The starting design is a nanobody of 122 residues, and it has no well-defined position on its target, a YceI-like lipid/polyisoprenoid-binding domain protein from Flavobacteriales. All structures and binding effects described here are predicted by computation, not measured in a laboratory.

Starting design: QVQLQESGGGLVQAGDSLRLSCTTSGSTFSRLVFGWFRQAPGEEREFGASINVRGRTYYADSVKGRFTISRDNAKNTVYLQMNSLKAEDTAVYYCAARPPTRRARFFELDYWGQGTQVTVSS

Target: MPHLICRKQVQKQLNIKKMKNSFKSLLVMFAVAMFGFVNAQNITGKSTKVSVDGTSPMHDWTMTASAANFSGKVNGNTITNVKFSMPVKNLKSTKGKMMDNKAYDALNADKNPNISFSAATLNMGKSNLAGKLTIAGVTKDISFPVTVTKNGASYHIIGSENIKLSDFGLARPGFMGVKTGDAMKVTVHITAN

Predicted structure:
């Protein structure tokens, strides 16, 4: 009687140890899998807003777009393979279709329907983003201040750049000889996940 | 409501100087952006010069260095000093005004004067 009970206790202890080791191995495999997903992911723009602010002798003006394509790959504290594309005809003004059409003509939208930007690396936090901007078929290297913040699963990207139409070989559009200033401020707000 | 009245036009010789005046009615003068536009016969009305509420000036390339826009808030008057006049400056000159730019209210009316004739003979 006592020896049978002692043997059952030893076997129960060994079975519990086997289950503990198997469970620990499963937890390690699950943790490794979860850790592997946290820092390497493709992200796309879920909300994009572009604002172009310009001047003229009689008034300031703004054009906006809320439909643009953004993609990148998150690798730790960097976003790589950064791509941005926006149809020129997504730009809208508060002055109606005549101003919109003048902007599209000035950007040669029929021949060059998209504005695009690419960069190899975009750092988290405040940095300068160096990359290639293409407008109306003319590509220029640019570098501009950008801020990237993470909020939960989402990334918020805010950047602003001054451009000149003359740097892209573009004429200044206008009405009654009231022409836009050459310099413009472009502001981009992207939410990606 | 803002009413604009131009004066000081006339017939002059090439190389002469002429000063145009634009007087406003009402109490809003200091809050307005002013411009001078011109229209030659058979042509579209074109921008010449403007002055904002802070006194910053802008000029068309065709008149830059020859024309000077100024404002006198005490007299509710905008001036266009035109020097070294050329035959190609012959036009009706219009004073225009608008409130400072507002994107949400872009369809606000511009105020226009009746125009004053400037004729430059060679």
């Amino acid at each position: 009687m006592p020896h049978l009970i002692c043997r059952k206790q030893v076997q129960k202890q060994l079975n519990i140890k086997k289950m503990k080791n198997s469970f620990k191995s499963l937890l390690v495999m699950f943790a490794v899998a979860m850790f592997g997903f946290v820092n390497a992911q493709n992200i796309t723009g879920k909300s994009t807003k572009v604002s172009v602010d310009g001047t003229s002798p009689m008034h300031d003006w703004t054009m906006t777009a809320s439909a643009a394509n953004f993609s990148g790959k998150v690798n730790g504290n960097t976003i790589t393979n950064v791509k941005f594309s926006m149809p020129v005809k997504n730009l809208k003004s508060t002055k109606g279709k005549m101003m919109d059409n003048k902007a599209y003509d000035a950007l040669n939208a029929d021949k060059n329907p998209n504005i695009s930007f690419s960069a190899a690396t975009l750092n988290m936090g405040k940095s300068n983003l160096a990359g290639k901007l293409t407008i109306a078929g003319v590509t220029k290297d640019i570098s501009f201040p950008v801020t990237v913040t993470k909020n939960g699963a989402s990334y918020h990207i805010i950047g602003s750049e001054n451009i000149k139409l003359s740097d892209f070989g573009l004429a200044r559009p206008g009405f009654m000889g009231v022409k836009t200033g050459d310099a413009m401020k472009v502001t981009v707000h992207i939410t990606a996940n | 409501q803002v009413q604009l009245q131009e004066s000081g036009g006339g017939l002059v010789q090439a190389g002469d100087s002429l000063r145009l005046s634009c007087t406003t009615s009402g109490s809003t003068f200091s809050r307005l952006v002013f411009g001078w536009f011109r229209q030659a016969p058979g042509e579209e009305r074109e921008f010449g010069a403007s002055i904002n509420v802070r006194g910053r000036t802008y000029y068309a390339d065709s008149v830059k260095g020859r024309f000077t826009i100024s404002r006198d808030n005490a007299k509710n008057t905008v001036y266009l000093q035109m020097n070294s006049l050329k035959a190609e400056d012959t036009a009706v000159y219009y004073c225009a005004a608008r409130p400072p730019t507002r994107r949400a209210r872009f369809f606000e009316l511009d105020y226009w004067g009746q125009g004053t004739q400037v004729t430059v003979s060679s």

Residues are numbered sequentially along each chain, without an antibody numbering scheme. Changes are always in the binder, and target residues are labelled as such. Each design is compared with its parent, the best design so far.

The first design makes V33T in CDR1 and Y58F in CDR2, neither of which has a defined contact to begin with. It ranks better and becomes the parent. T33 now rests against target M58, and F58 against target P57. An aromatic face suits a proline ring, and threonine keeps a methyl group for the methionine, but either change could supply the gain.

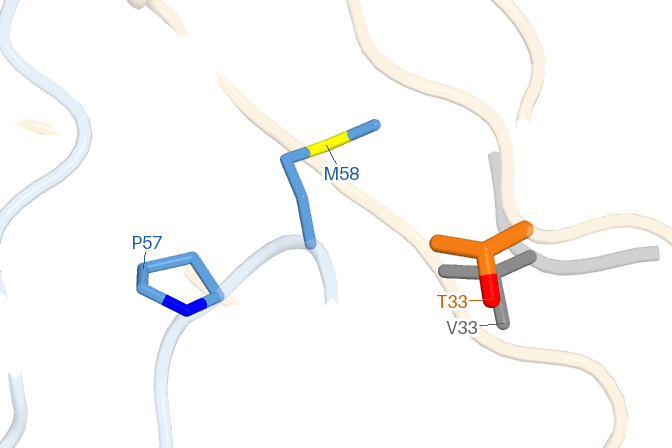
V33T beside target P57 and M58, with the old side chain gray, the new one orange and target residues blue. In every panel, a dashed line is a polar contact in that particular model; the description keeps to bonds found in a majority of the models.

Next come R102D and F107P in CDR3. R102 only grazes target W61 and T62, whereas F107 lies against target M99, K102, P173, G174 and F175. The design ranks far worse and loses its defined placement. The likelier cause is proline, which removes a broad nonpolar surface and constrains the backbone.

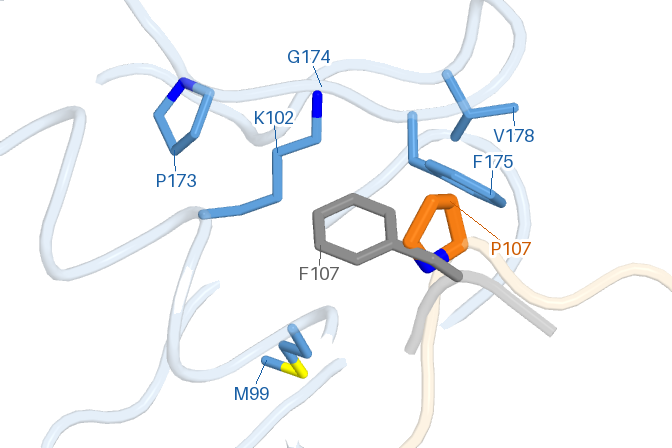
F107P with target M99, K102 and P173 to F175.

Design 3 combines F58L, P99V and F106V. F58 covers target P57, P99 has no consistent partner, and F106 meets target S56, W61, M99 and T180. It ranks far worse, with no reliable binding position. Smaller aliphatic groups probably cannot cover what the rings did, and replacing proline may loosen CDR3.

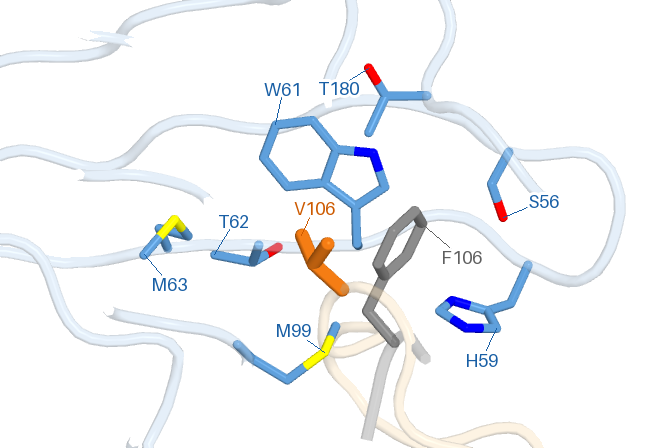
F106V with target S56, W61, M99 and T180.

S50Q and T101Q follow. In CDR2, S50 hydrogen-bonds to the backbone of target P57, while T101 in CDR3 just brushes target D60. This pair ranks far worse, and the placement becomes uncertain. Glutamine can also hydrogen-bond, but may be too long for the space serine occupies.

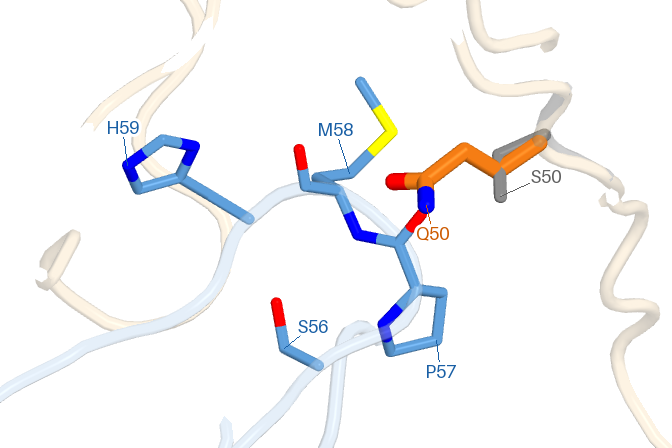
S50Q overlaid on the parent's pose, with target S56 to H59.

Design 5 makes S50N, F58Y, T101V and L109P. The old residues supply the hydrogen bond and ring contact at target P57, the light touch on target D60 and, from L109, contact with target M58. The result ranks far worse and has no settled position. Disturbing several supports around target P57 and M58 at once probably costs too much.

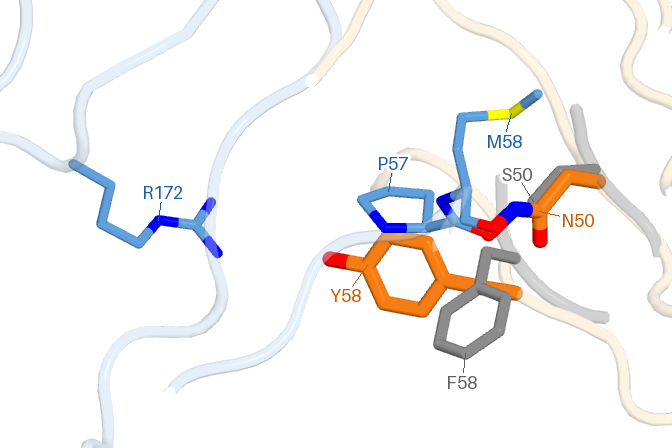
S50N and F58Y with target P57, M58 and R172.

S50L is then paired with R98T, replacing the serine bonded to target P57 and a CDR3 arginine lying along target H59. The design ranks worse, again without a dependable placement. Leucine has no hydroxyl, and threonine lacks arginine's reach. Every replacement of S50 has come with a setback, suggesting a need for a small donor, though none is tested alone.

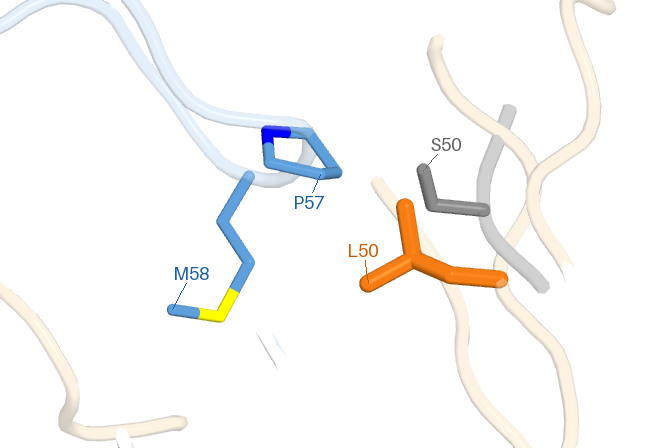
S50L with target P57 and M58.

Design 7 carries T101N, R102D and F106Y. T101 and R102 skim target D60 to T62, and F106 sits against target S56, W61, M99 and T180. It ranks better, so all three changes are kept. N101 and D102 find no lasting partner, and Y106 only grazes target K95, so these contacts do not explain the gain. Aspartate is tolerated here, which strengthens the case against F107P in design 2.

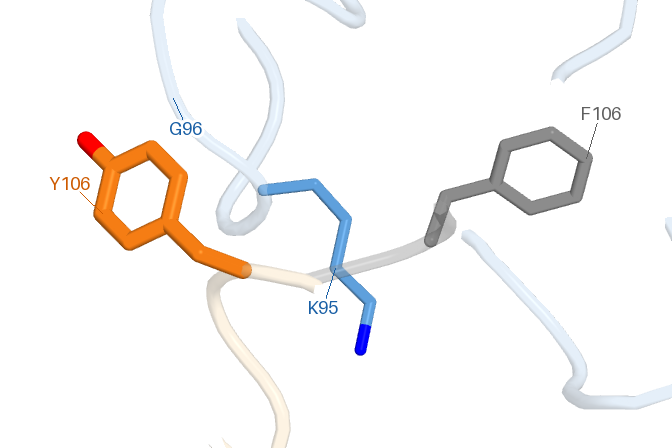
F106Y near target K95 and G96, with the old binder overlaid on the new pose.

On this parent come R98F, R105E and Y106H. R98 lies along target H59 and hydrogen-bonds to it, while R105 and Y106 lightly touch target K95. The combination ranks far worse, with no clear docking position. Losing the arginine's hold on the histidine is one plausible cause, and a charge reversal and a smaller ring may add to it.

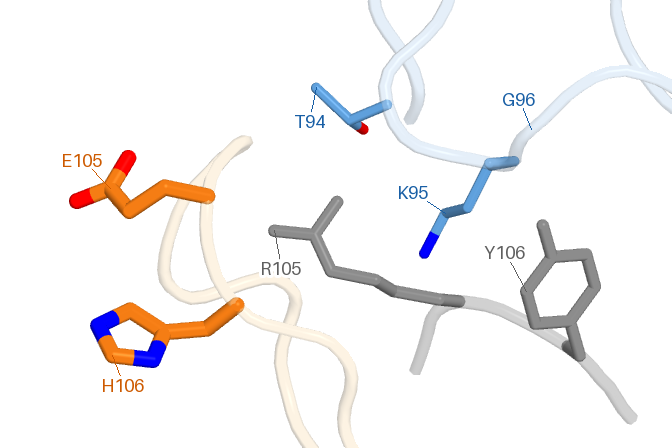
Y106H and R105E overlaid on the parent's pose, with target T94 to G96.

Design 9 makes P99Y and A104G. P99 has no regular partner, and A104 hydrogen-bonds through its backbone to target K95. It ranks far worse, and its placement is unresolved. Glycine could make the same backbone bond, so the contacts offer no explanation. Both changes add flexibility, which this particular version of CDR3 may not tolerate.

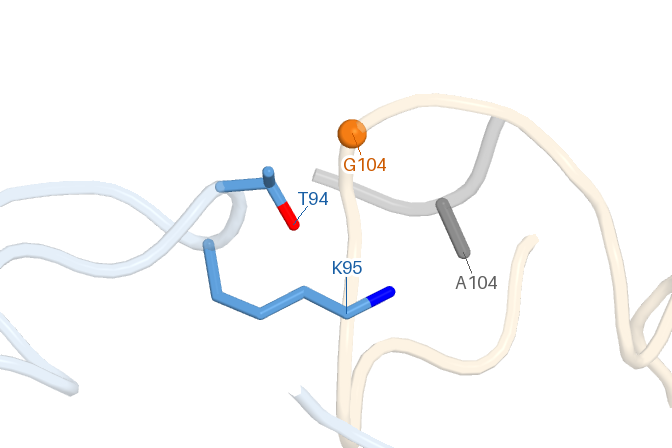
A104G overlaid on the parent's pose, with target T94 and K95.

G35I and R98L replace a CDR1 glycine that skims target M58 and the arginine bonded to target H59. The design ranks worse. I35 and L98 both reach target M58, and L98 still touches target H59 but cannot hydrogen-bond to it. The binder shifts, gaining contacts through F58 and N101, while framework residues F37 and W112 lose target M58 and M176, respectively. The added bulk seems to displace contacts as much as add them.

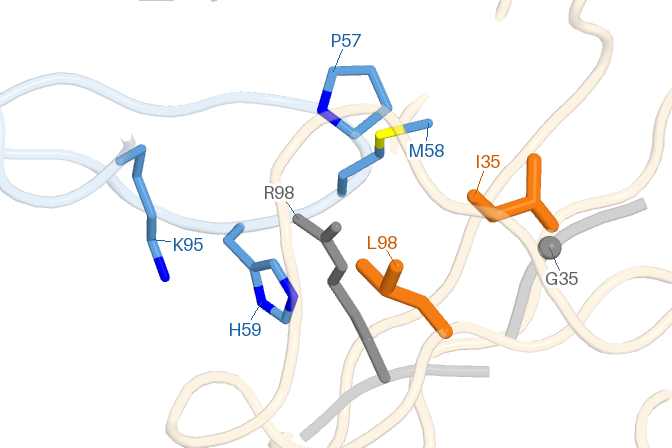
R98L and G35I with target P57, M58, H59 and K95.

Design 11 changes CDR3 with A104G, R105P, E108M and L109I. A104 has its backbone bond to target K95, R105 grazes that lysine, and E108 and L109 have no persistent contacts in this parent. The set ranks better and is carried forward. G104 merely brushes target K95, but P105 rests on target K95 and M99, M108 on target F175, and I109 on target M58. Y106 gains target M99 and T180, and framework E46 gains target M176, although F37 loses target M58. Nonpolar side chains plausibly suit this methionine-rich surface better than charged ones, and proline may steady the loop.

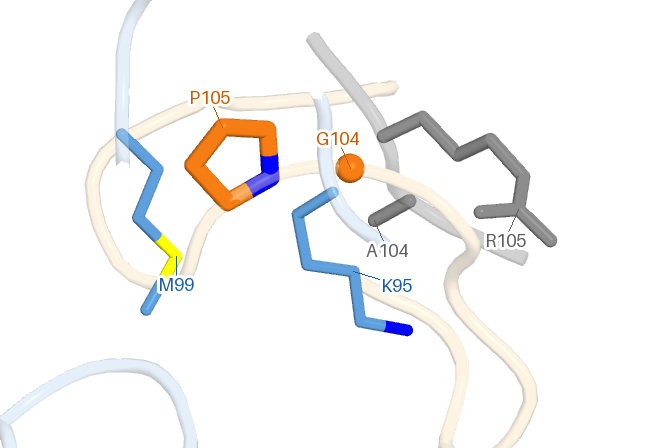
R105P and A104G with target K95 and M99, the old binder overlaid on the new pose.

P100R and G104N come next. The backbone of P100 hydrogen-bonds to target H59, and G104 skims target K95. This design ranks far worse. R100 finds no stable partner, N104 only brushes target T94 and K95, and as the binder shifts, Y106 loses target S56, H59 and W61. P100 may hold the loop in a shape that presents the tyrosine.

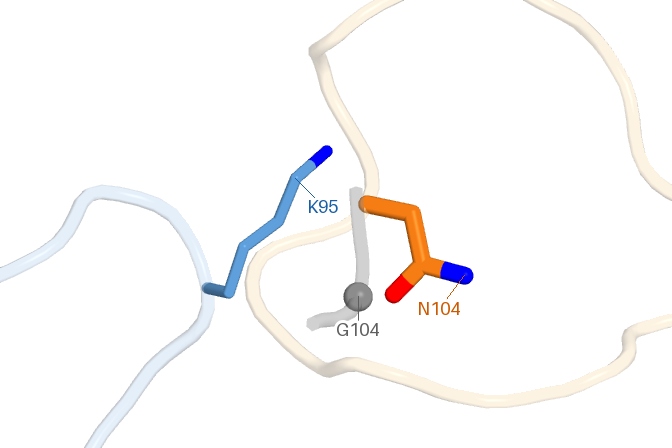
G104N with target K95.

Design 13 makes T33S and Y106F. T33 rests on target M58. Y106 now lies among target S56, H59, W61, M99, K179 and T180, and hydrogen-bonds to the backbone of target P173. The pair ranks worse. S33 hardly reaches target M58, and F106 keeps broad contact but lacks the hydrogen bond. D102 gains a backbone bond to target K95, while E46, P105 and F107 lose contacts. The missing methyl and hydroxyl may both matter.

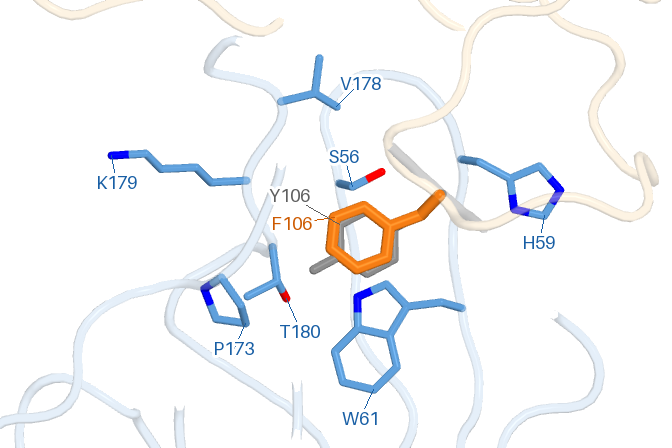
Y106F with target S56, H59, W61, P173 and V178 to T180.

R103L and Y106L replace an arginine that grazes target K95 and that same extensively engaged tyrosine. The design ranks worse. L103 makes a backbone bond to target T94, but L106 retains only target W61 and M99, and E46 lets go of target M176 and G177. New hydrogen bonds from R98 and F107 to target H59 apparently cannot make up for the lost ring and hydroxyl.

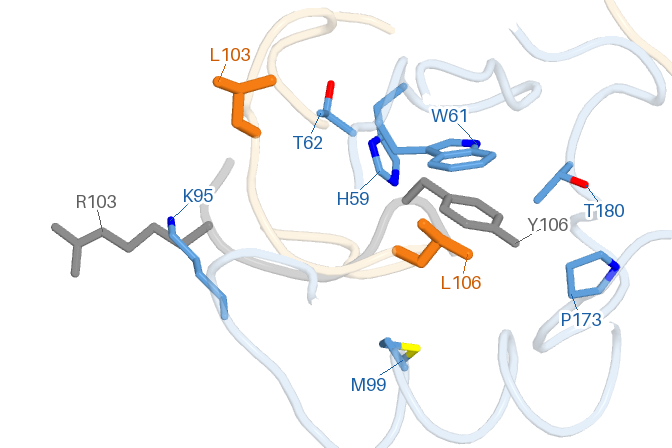
Y106L and R103L with target H59, W61, K95, M99 and P173.

Design 15 combines T33L, P105Y and Y106L. T33 touches target M58, P105 touches target K95 and M99, and Y106 spans the site from target W61 to P173. It ranks far worse. L33 keeps target M58, Y105 lies along target S93 to K95 with a backbone bond to target H59, and L106 meets target H59, W61 and T180. The binder shifts, and S50 and E46 lose contacts. A tyrosine one position earlier does not seem to substitute for Y106.

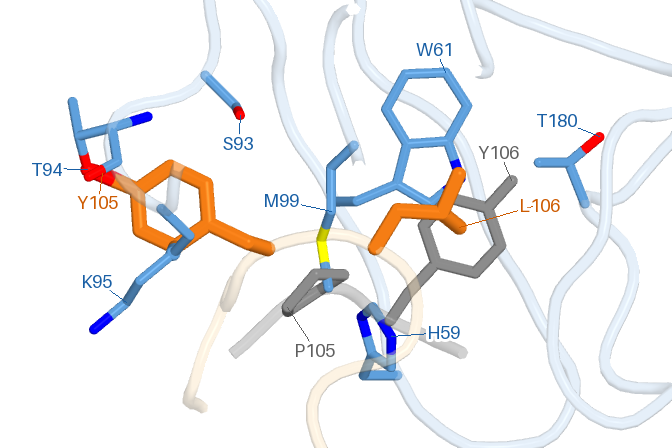
Y106L and P105Y with target H59, W61, S93 to K95 and T180.

P100A and M108F replace the proline bonded to target H59 and the methionine against target F175. The result ranks worse. Neither new residue holds a contact. D102 gains a backbone bond to target H59 and R103 a salt bridge with target D53, but E46 loses target M176 and G177, and Y106 loses target K179. As in design 12, removing P100 may reshape the loop, and a rigid ring at 108 may fit less readily than methionine.

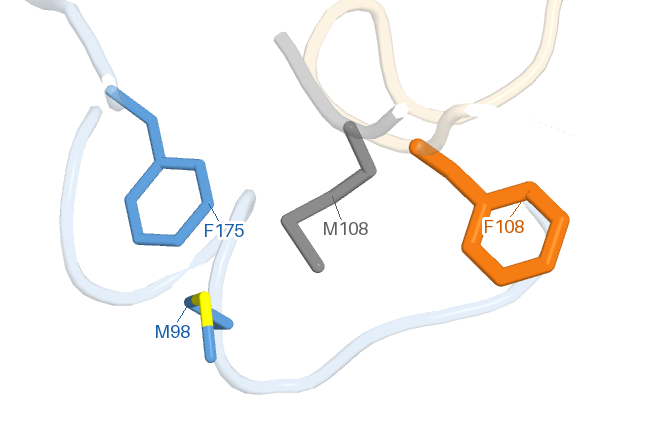
M108F with target M98 and F175.

Design 17 makes V53S in CDR2 and P99Y in CDR3. V53 has no consistent partner, and P99 just brushes target H59. It ranks far better, and both changes are kept. S53 and Y99 touch no more than their predecessors, but N101 gains a backbone bond to target H59, and D102 settles against target K95 in a salt bridge. The benefit is probably indirect, through loop shape. Y99 and G104 also appear together in design 9, so their effect evidently depends on the surrounding sequence.

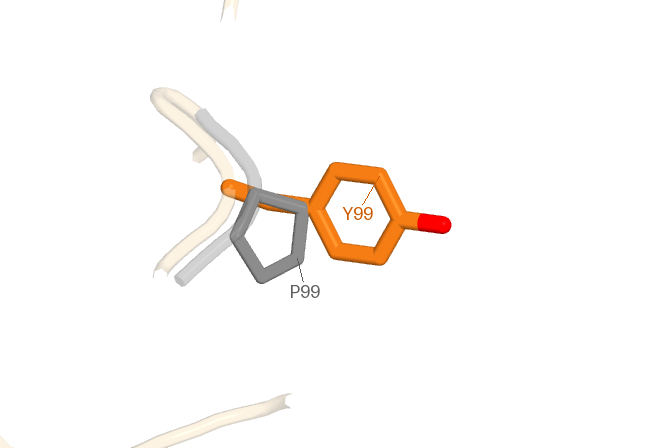
P99Y, with no target residue close enough to be drawn.

Design 17 is the best overall. It ranks far better than the starting design, and its interface is predicted with confidence.

Final design: QVQLQESGGGLVQAGDSLRLSCTTSGSTFSRLTFGWFRQAPGEEREFGASINSRGRTFYADSVKGRFTISRDNAKNTVYLQMNSLKAEDTAVYYCAARYPNDRGPYFMIDYWGQGTQVTVSS

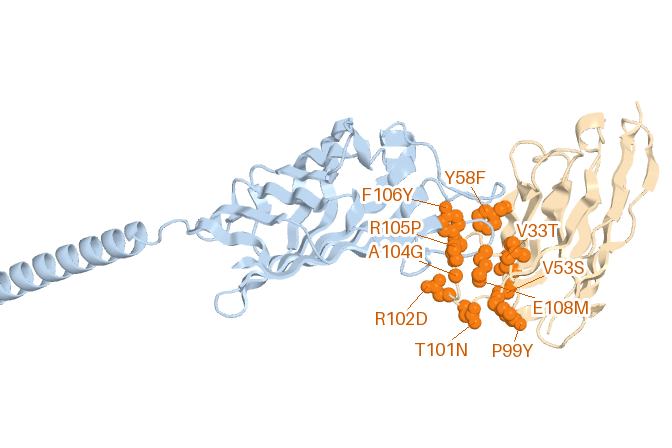
The final complex, with the target pale blue, the binder pale orange and side chains that differ from the start as orange spheres.

The predictions favor a binder that grips the target loop from S56 to H59 while covering the nonpolar surface formed by target W61, the helical M98 and M99, and the loop from P173 to T180. On the binder, CDR3 carries most of this interface. Position 106 favors tyrosine, for both its ring and its hydrogen bond to the backbone of target P173, and 107 favors phenylalanine against target M98, M99 and F175. Framework F37, F47 and W112 extend the cover over target M176 to V178.

Target P57 is best served by a small hydroxyl at binder position 50 and an aromatic ring at 58, and target M58 by the modest, branched T33 and I109. Target H59 is met by the long side chain of R98 and the backbones of P100 and N101, and target K95 by the acidic D102 and nonpolar P105.

The predictions discourage enlarging S50, removing the aromatic rings at 106 and 107, and replacing R98 or P100. Because every design bundles several changes, these preferences are inferences, and a change that fares poorly in one loop sequence may still suit another.